# Side-chain edits in a minibinder for a bacterial acetyltransferase

The target is bacterial [ribosomal protein bS18]-alanine N-acetyltransferase.

Target sequence: MLPEHLDEVLKIEEVSFPSPWKKQTYLNELLFNNFAHYFVCMLKGSVIGYMGMWIVIDEGHITTIAVAPEYRGKRIAEKMLNFAADYAKKWGAVKLVLEVRVSNLSAQKLYRRMGFKNIGIRKEYYSDSREDAIVMLKPIGNIDEEN

Starting binder: PLDEIERRLDEFEAKARREIKDPKARAIILEMFRLMKKIAKAMKSGKASPREIKELIKEAIRYMARKGRRGSVKLPYSAQARADHLLAMLTDAL

Co-folded model of the target and the binder:
């Protein structure tokens, strides 16, 4: 993800999240956060999806993932999550972690299919909606190759 | 160096106490700085193992990645950017 992608990213952002990030948040991640890694999925020069994560020590923490509405149901999020797992593994991560709203059943189903497991609940995590968050973890990397 | 990170932590903590009006947003930003000060103290003491310091860093990352990103209390952009930059400096100091 580069600064020139942000106008297209923000269009997807505004229709994908109840509390959309602003351009300044993305610029801070791209320019000033050494553990932040952000990606776009491109089709014919257009952004059709994006994701980001923080990779620190042995953990990747997914900060955002979204697909343009017209490309949903085409396994784009699945491809991005597979890419994220491979990328984080190369950076030394052995797990991916994310948080998802308890009401977002479609995302939870996708994450379970992708090998994420529920490891906890954060009560009233979304203070504006008072909605709980499910914390999910996917083991990745070289657990069987730990020497 | 670690002394510069600690100096900035103190400066930005004091700035957050003065400038952030929303008590919920202020509490979240101050907790980020508290977690980072805990890391800096552990590094400086020489008594914490590398594994213990890494666990403190992961605790701070989990908190900061979850707070103020999605559906959390809306945080002032500049305070969040300072916290993120200081955590990056701490991870580089490791």
């Amino acid at each position: 993800m580069l600064p020139e992608h942000l106008d297209e990213v923000l269009k997807i952002e505004e229709v994908s999240f109840p509390s959309p990030w602003k351009k300044q948040t993305y610029l801070n991640e791209l320019l000033f956060n050494n553990f932040a890694h952000y990606f776009v999925c491109m089709l014919k020069g257009s952004v059709i999806g994006y994701m980001g994560m923080w990779i620190v020590i042995d953990e990747g923490h997914i900060t955002t993932i979204a697909v343009a509405p017209e490309y949903r149901g085409k396994r784009i999020a699945e491809k991005m999550l597979n890419f994220a797992a491979d990328y984080a593994k190369k950076w030394g991560a052995v797990k991916l972690v994310l948080e998802v709203r308890v009401s977002n059943l479609s995302a939870q189903k996708l994450y379970r299919r992708m090998g994420f497991k529920n490891i906890g609940i954060r009560k009233e995590y979304y203070s504006d909606s008072r909605e709980d968050a499910i914390v999910m973890l996917k083991p990745i990397g070289n657990i069987d190759e730990e020497n | 160096p670690l002394d510069e990170i600690e100096r900035r932590l103190d400066e930005f903590e004091a700035k957050a106490r003065r400038e952030i009006k929303d008590p919920k947003a202020r509490a979240i930003i101050l907790e980020m700085f508290r977690l980072m000060k805990k890391i800096a103290k552990a590094m400086k003491s020489g008594k914490a193992s590398p594994r213990e310091i890494k666990e403190l860093i992961k605790e701070a990352i989990r908190y900061m990645a979850r707070k103020g990103r999605r559906g959390s209390v809306k945080l002032p952009y500049s305070a969040q950017a300072r916290a993120d930059h200081l955590l990056a400096m701490l991870t580089d100091a490791l």

All structures and effects described here are model predictions, and none has been checked by experiment.

## The binder's loop and flanking helices

What happens with lysine in place of Arg70, a binder loop residue that forms a salt bridge with target Glu13, lies against Phe17 and Trp21, and hydrogen-bonds to Thr64?

Predicted affinity decreases sharply relative to the starting design, which remains the baseline. The variant cannot be placed reliably on the target, so its contacts are unknown, but positive charge alone seems insufficient here.

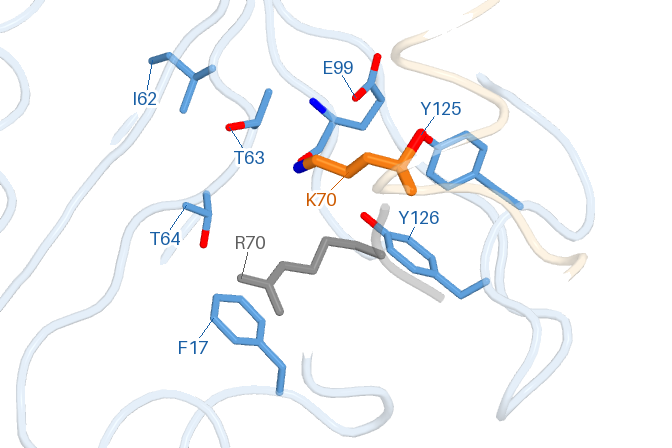
Lysine (orange) in place of Arg70 (gray), with target residues including Phe17, Thr64 and Tyr125 in blue. Throughout, dashed lines are the polar contacts of just the one model drawn; some don't hold up in repeat predictions, and the text doesn't count them.

In binder helix 3, Ala65 rests against target Trp54. How does arginine fare in its place?

The edit is predicted to be deleterious and is dropped. No dependable binding geometry emerges; a long, charged side chain may be hard to accommodate beside the tryptophan ring.

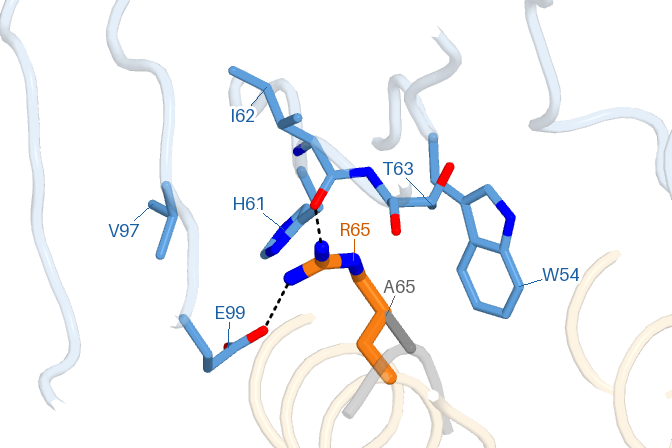
Arginine in place of Ala65, with target Trp54, His61 and Thr63.

What is the effect of leucine in place of Arg70, the binder's link to target Glu13, Phe17, Trp21 and Thr64?

Predicted affinity decreases greatly, and the baseline stands. The modelled arrangement is too uncertain to interpret, though leucine's inability to form a salt bridge or side-chain hydrogen bond is a plausible cause.

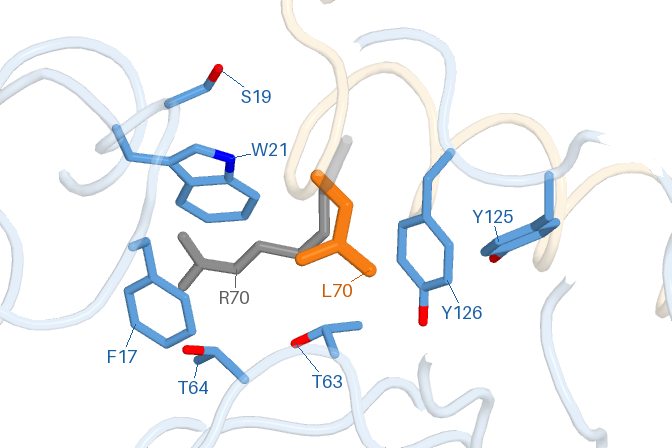
Leucine in place of Arg70, with target Phe17, Trp21 and Thr64.

Asp84, in binder helix 4, hydrogen-bonds to target Asn28, touches Trp54 and sits near the negative charge of Glu29. What does tyrosine do in its place?

It is predicted to be strongly beneficial, and this design becomes the baseline. Tyr84 hydrogen-bonds to target Glu29 and fits against Phe32, Asn33 and Trp54. Exchanging charge repulsion for a hydrogen bond and broader packing probably explains the gain, which comes even though binder Arg66 loses a salt bridge to target Glu99 and binder Arg69 shifts from target Trp21 to Tyr125.

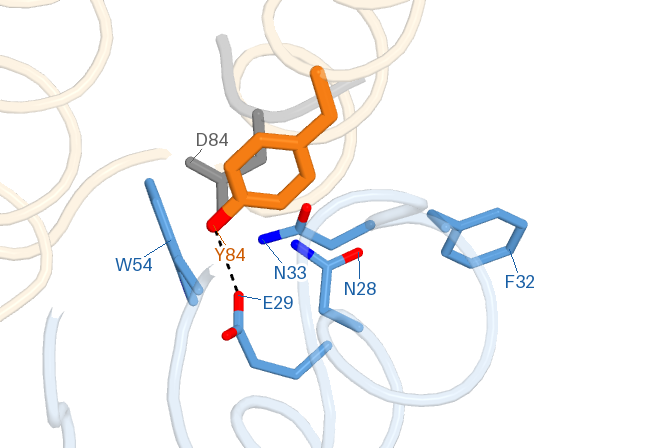
Tyrosine in place of Asp84, with target Asn28, Glu29, Phe32, Asn33 and Trp54.

## The loop between target Glu13 and Tyr125

In this baseline, binder Arg70 keeps its earlier partners, while also touching target Ser19 and hydrogen-bonding to Tyr26. What follows from tyrosine in place of Arg70?

A large decrease in predicted affinity rules the edit out. Tyr70 lies against target Tyr125 and Tyr126, with hydrogen bonds to the Thr63 backbone and, through its own backbone, to Ser127. Binder Arg69 takes over the salt bridge to target Glu13, which apparently cannot make up for the original network.

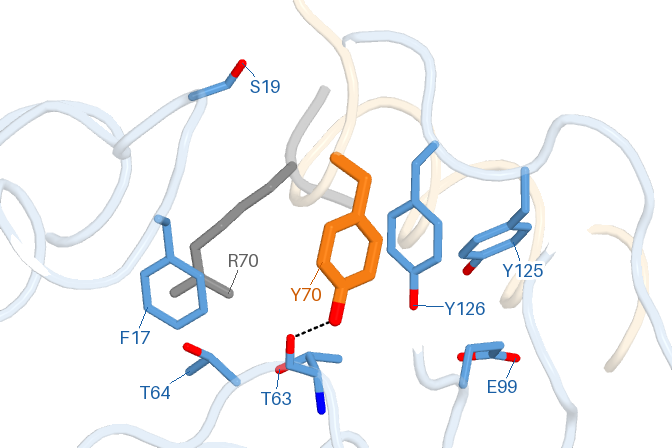
Tyrosine in place of Arg70, with target Thr63, Tyr125 and Tyr126.

How does isoleucine in place of Arg70 behave, given the arginine's mix of polar and aromatic partners around target Glu13 and Trp21?

This edit is predicted to be highly deleterious, so Arg70 stays. Ile70 contacts only target Tyr125, and binder Arg69 again pairs with target Glu13. A short, branched hydrocarbon presumably lacks both the reach and the polar tip this site favors.

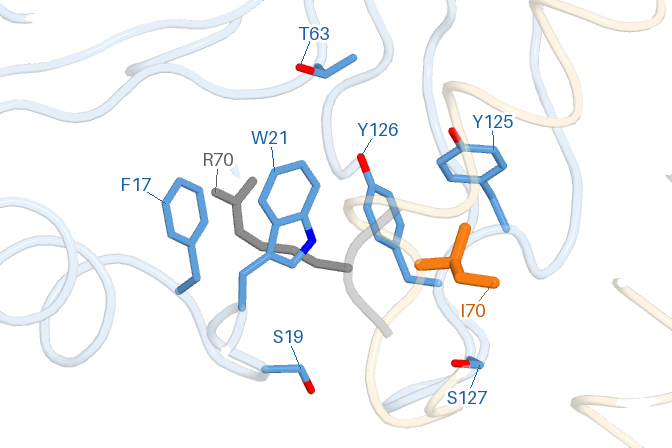
Isoleucine in place of Arg70, with target Phe17, Trp21 and Tyr125.

The binder's neighboring Arg69 leans on target Tyr125 and hydrogen-bonds to its backbone. What if phenylalanine takes its place?

Predicted affinity decreases steeply, and the edit is discarded. Phe69 settles against target Trp54 instead, while binder Arg70 loses contact with target Ser19 and Tyr26, and binder Gly71 loses its backbone hydrogen bond to target Ser127. This suggests that Arg69 helps position the whole loop.

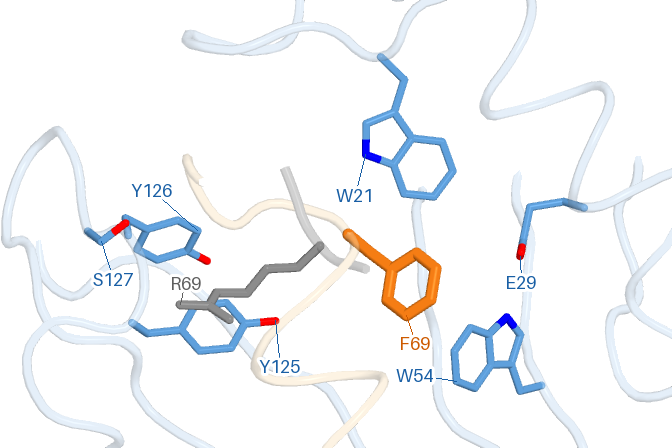
Phenylalanine in place of Arg69, with target Trp54, Tyr125 and Ser127.

## Helix 3 beside target Ile57 and Arg122

Binder Lys54 touches target Ile57. What comes of alanine in place of Lys54?

The edit is predicted to be neutral and is not carried forward. Ala54 still reaches target Ile57, so the lysine's charged end probably contributes little.

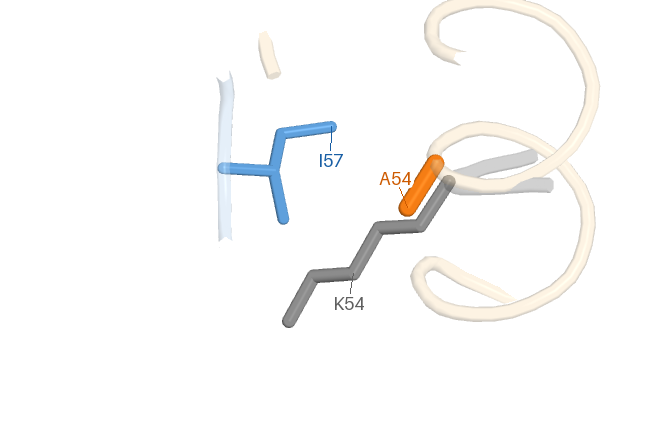
Alanine in place of Lys54, with target Ile57.

Binder Arg66 lies against target Tyr125 and the positively charged Arg122. How does glutamine in place of Arg66 compare?

Predicted affinity is essentially unchanged, and the baseline is kept. Gln66 retains both contacts without the like-charge pairing. That repulsion may be weak, or its removal may be offset by a loss that the contacts do not reveal.

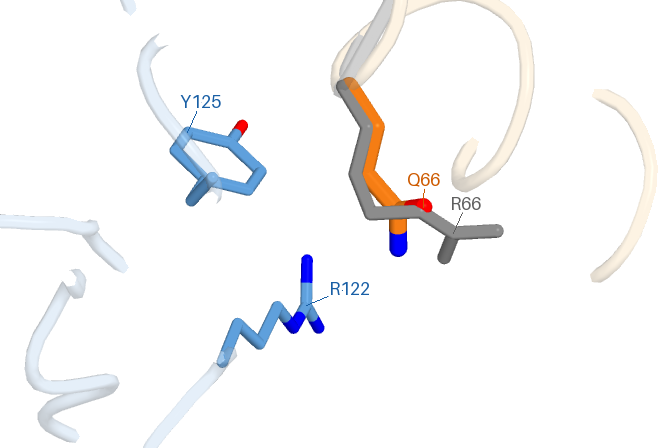
Glutamine in place of Arg66, with target Arg122 and Tyr125.

## The target surface from Glu13 to Phe32

Tyr77, in binder helix 4, covers target Gln24, Thr25 and Asn28, and its backbone hydrogen-bonds to Asn28. What results from glutamate in its place?

The edit is predicted to be strongly deleterious and is set aside. Glu77 touches and hydrogen-bonds to target Thr25 alone, and binder Arg69 loses its hold on target Tyr125. The broad ring likely supplies packing along the target helix that a carboxylate cannot replace.

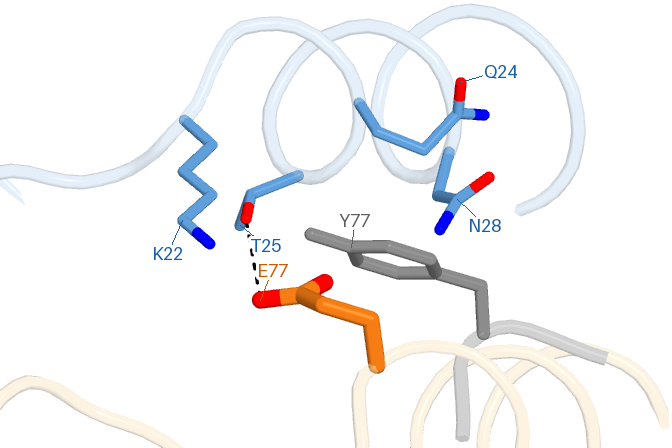
Glutamate in place of Tyr77, with target Lys22, Gln24, Thr25 and Asn28.

With Tyr84 now in the binder, what does lysine in place of Arg70 do at the site formed by target Glu13, Phe17, Ser19, Trp21, Tyr26 and Thr64?

As in the first round, predicted affinity decreases sharply, and arginine is retained. Yet Lys70 keeps the salt bridge, the hydrogen bonds and the aromatic contacts, giving up only Ser19. Elsewhere, binder Arg69 loses its hydrogen bond to target Tyr125, and binder Tyr77 its packing against target Asn28. These differences do not clearly explain so large a drop; arginine's flat guanidinium group may offer better stacking and hydrogen-bond geometry.

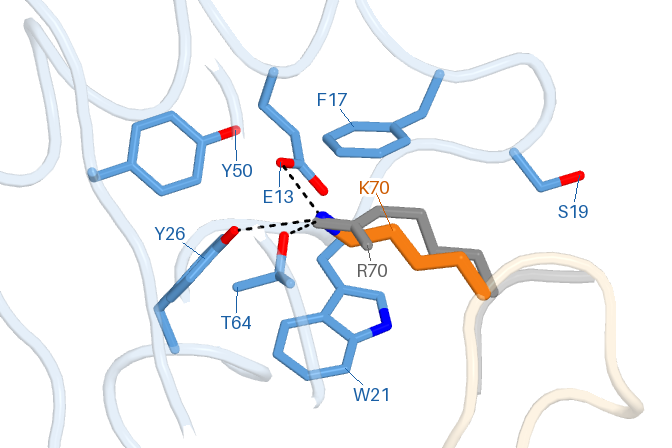
Lysine in place of Arg70, with target Glu13, Phe17, Trp21, Tyr26 and Thr64.

Binder Ala81 sits against target Phe32. What changes with leucine in place of Ala81?

This round is predicted to be neutral, leaving the baseline as it is. Leu81 reaches target Asn28 as well as Phe32, but binder Tyr77 loses some contacts and binder Gly71 loses its hydrogen bond to target Ser127. The gains and losses may cancel.

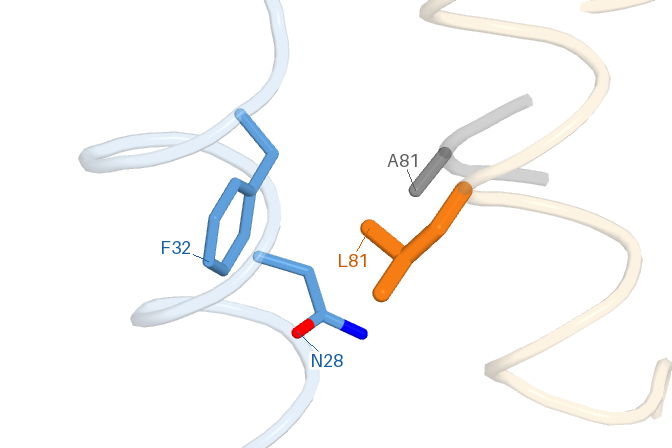
Leucine in place of Ala81, with target Asn28 and Phe32.

## Helix 3 over the target's strands

What is the effect of isoleucine in place of Ala65, whose only target partner is Trp54?

Predicted affinity increases, and the edit joins Tyr84 in the baseline. Ile65 spans target Trp54, His61 and Thr63. New hydrogen bonds also link the binder's Gly68 backbone to target Trp21 and binder Gln80 to target Asn28. Taken with the arginine result, this suggests room for a larger side chain that is compact and nonpolar.

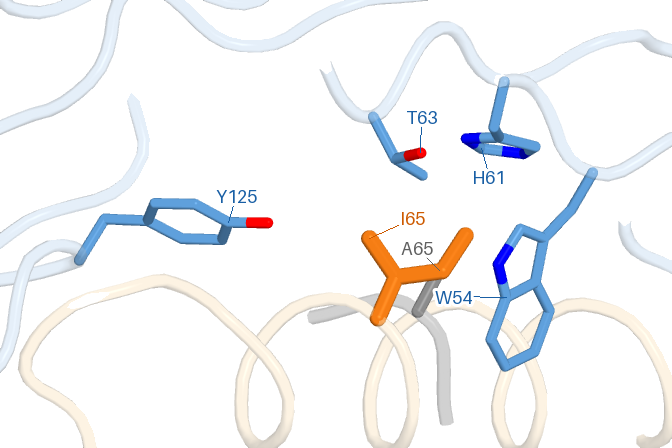
Isoleucine in place of Ala65, with target Trp54, His61 and Thr63.

One helical turn away, binder Ile61 contacts target Phe35, Trp54 and Val56. How does alanine in place of Ile61 fare?

It is predicted to be beneficial and enters the baseline. Ala61 still touches target Trp54 and Val56 but no longer Phe35, and binder Arg62 is no longer near the like charge of target Arg122. The local contacts do not explain the gain. A smaller residue might let the helix settle more comfortably with Ile65 present, but the edit is not tried without Ile65.

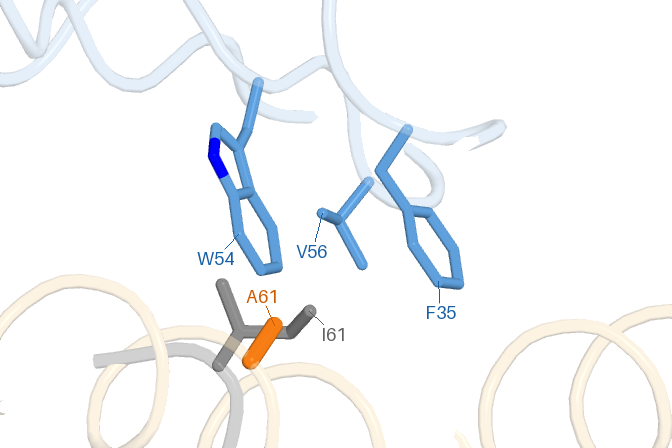
Alanine in place of Ile61, with target Phe35, Trp54 and Val56.

Binder Arg62 forms a salt bridge with target Glu59. What happens with tyrosine in place of Arg62?

Predicted affinity stays about level, and the edit is not adopted. Tyr62 hydrogen-bonds to the same glutamate, so an uncharged donor appears to serve about as well.

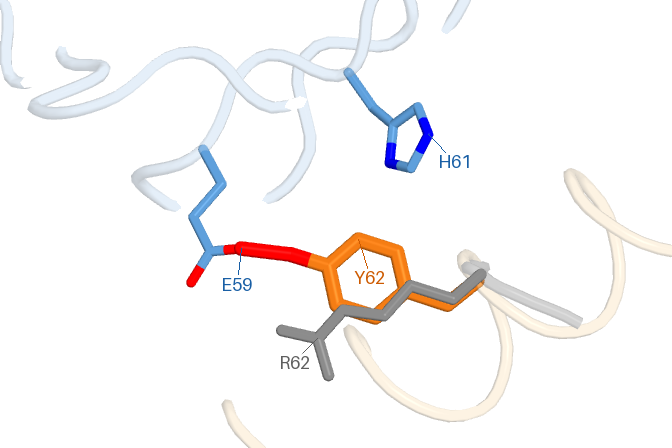
Tyrosine in place of Arg62, with target Glu59 and His61.

## The interface as a whole

The best design carries alanine in place of Ile61, isoleucine in place of Ala65 and tyrosine in place of Asp84. Its predicted affinity is far above that of the start, and its interface is modelled with confidence.

Final binder: PLDEIERRLDEFEAKARREIKDPKARAIILEMFRLMKKIAKAMKSGKASPREIKELIKEAARYMIRKGRRGSVKLPYSAQARAYHLLAMLTDAL

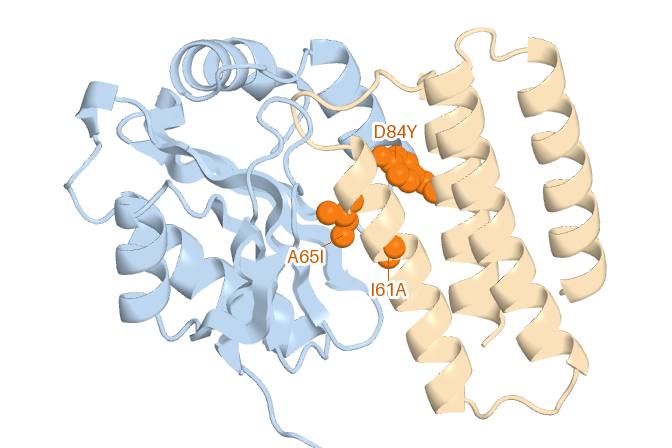
The final complex, with the target in pale blue, the binder in pale orange and side chains that differ from the start as orange spheres.

The predictions favor a binder loop with arginine at both 69 and 70. Arg70 joins target Glu13 and Thr64 while lying against Phe17 and Trp21, and Arg69 holds the target loop around Tyr125. On helix 4, they favor tyrosine at 77 to cover target Gln24, Thr25 and Asn28, and at 84 to combine aromatic packing with a hydrogen bond to target Glu29. On helix 3, over target Trp54, the preferred pairing is a branched nonpolar residue at 65 with a small one at 61.

Binder positions 54, 62, 66 and 81 each tolerate the one alternative tried. The predictions argue against acidic residues at 77 or 84, arginine at 65, phenylalanine at 69 and every replacement tried for Arg70, even lysine with its matching charge.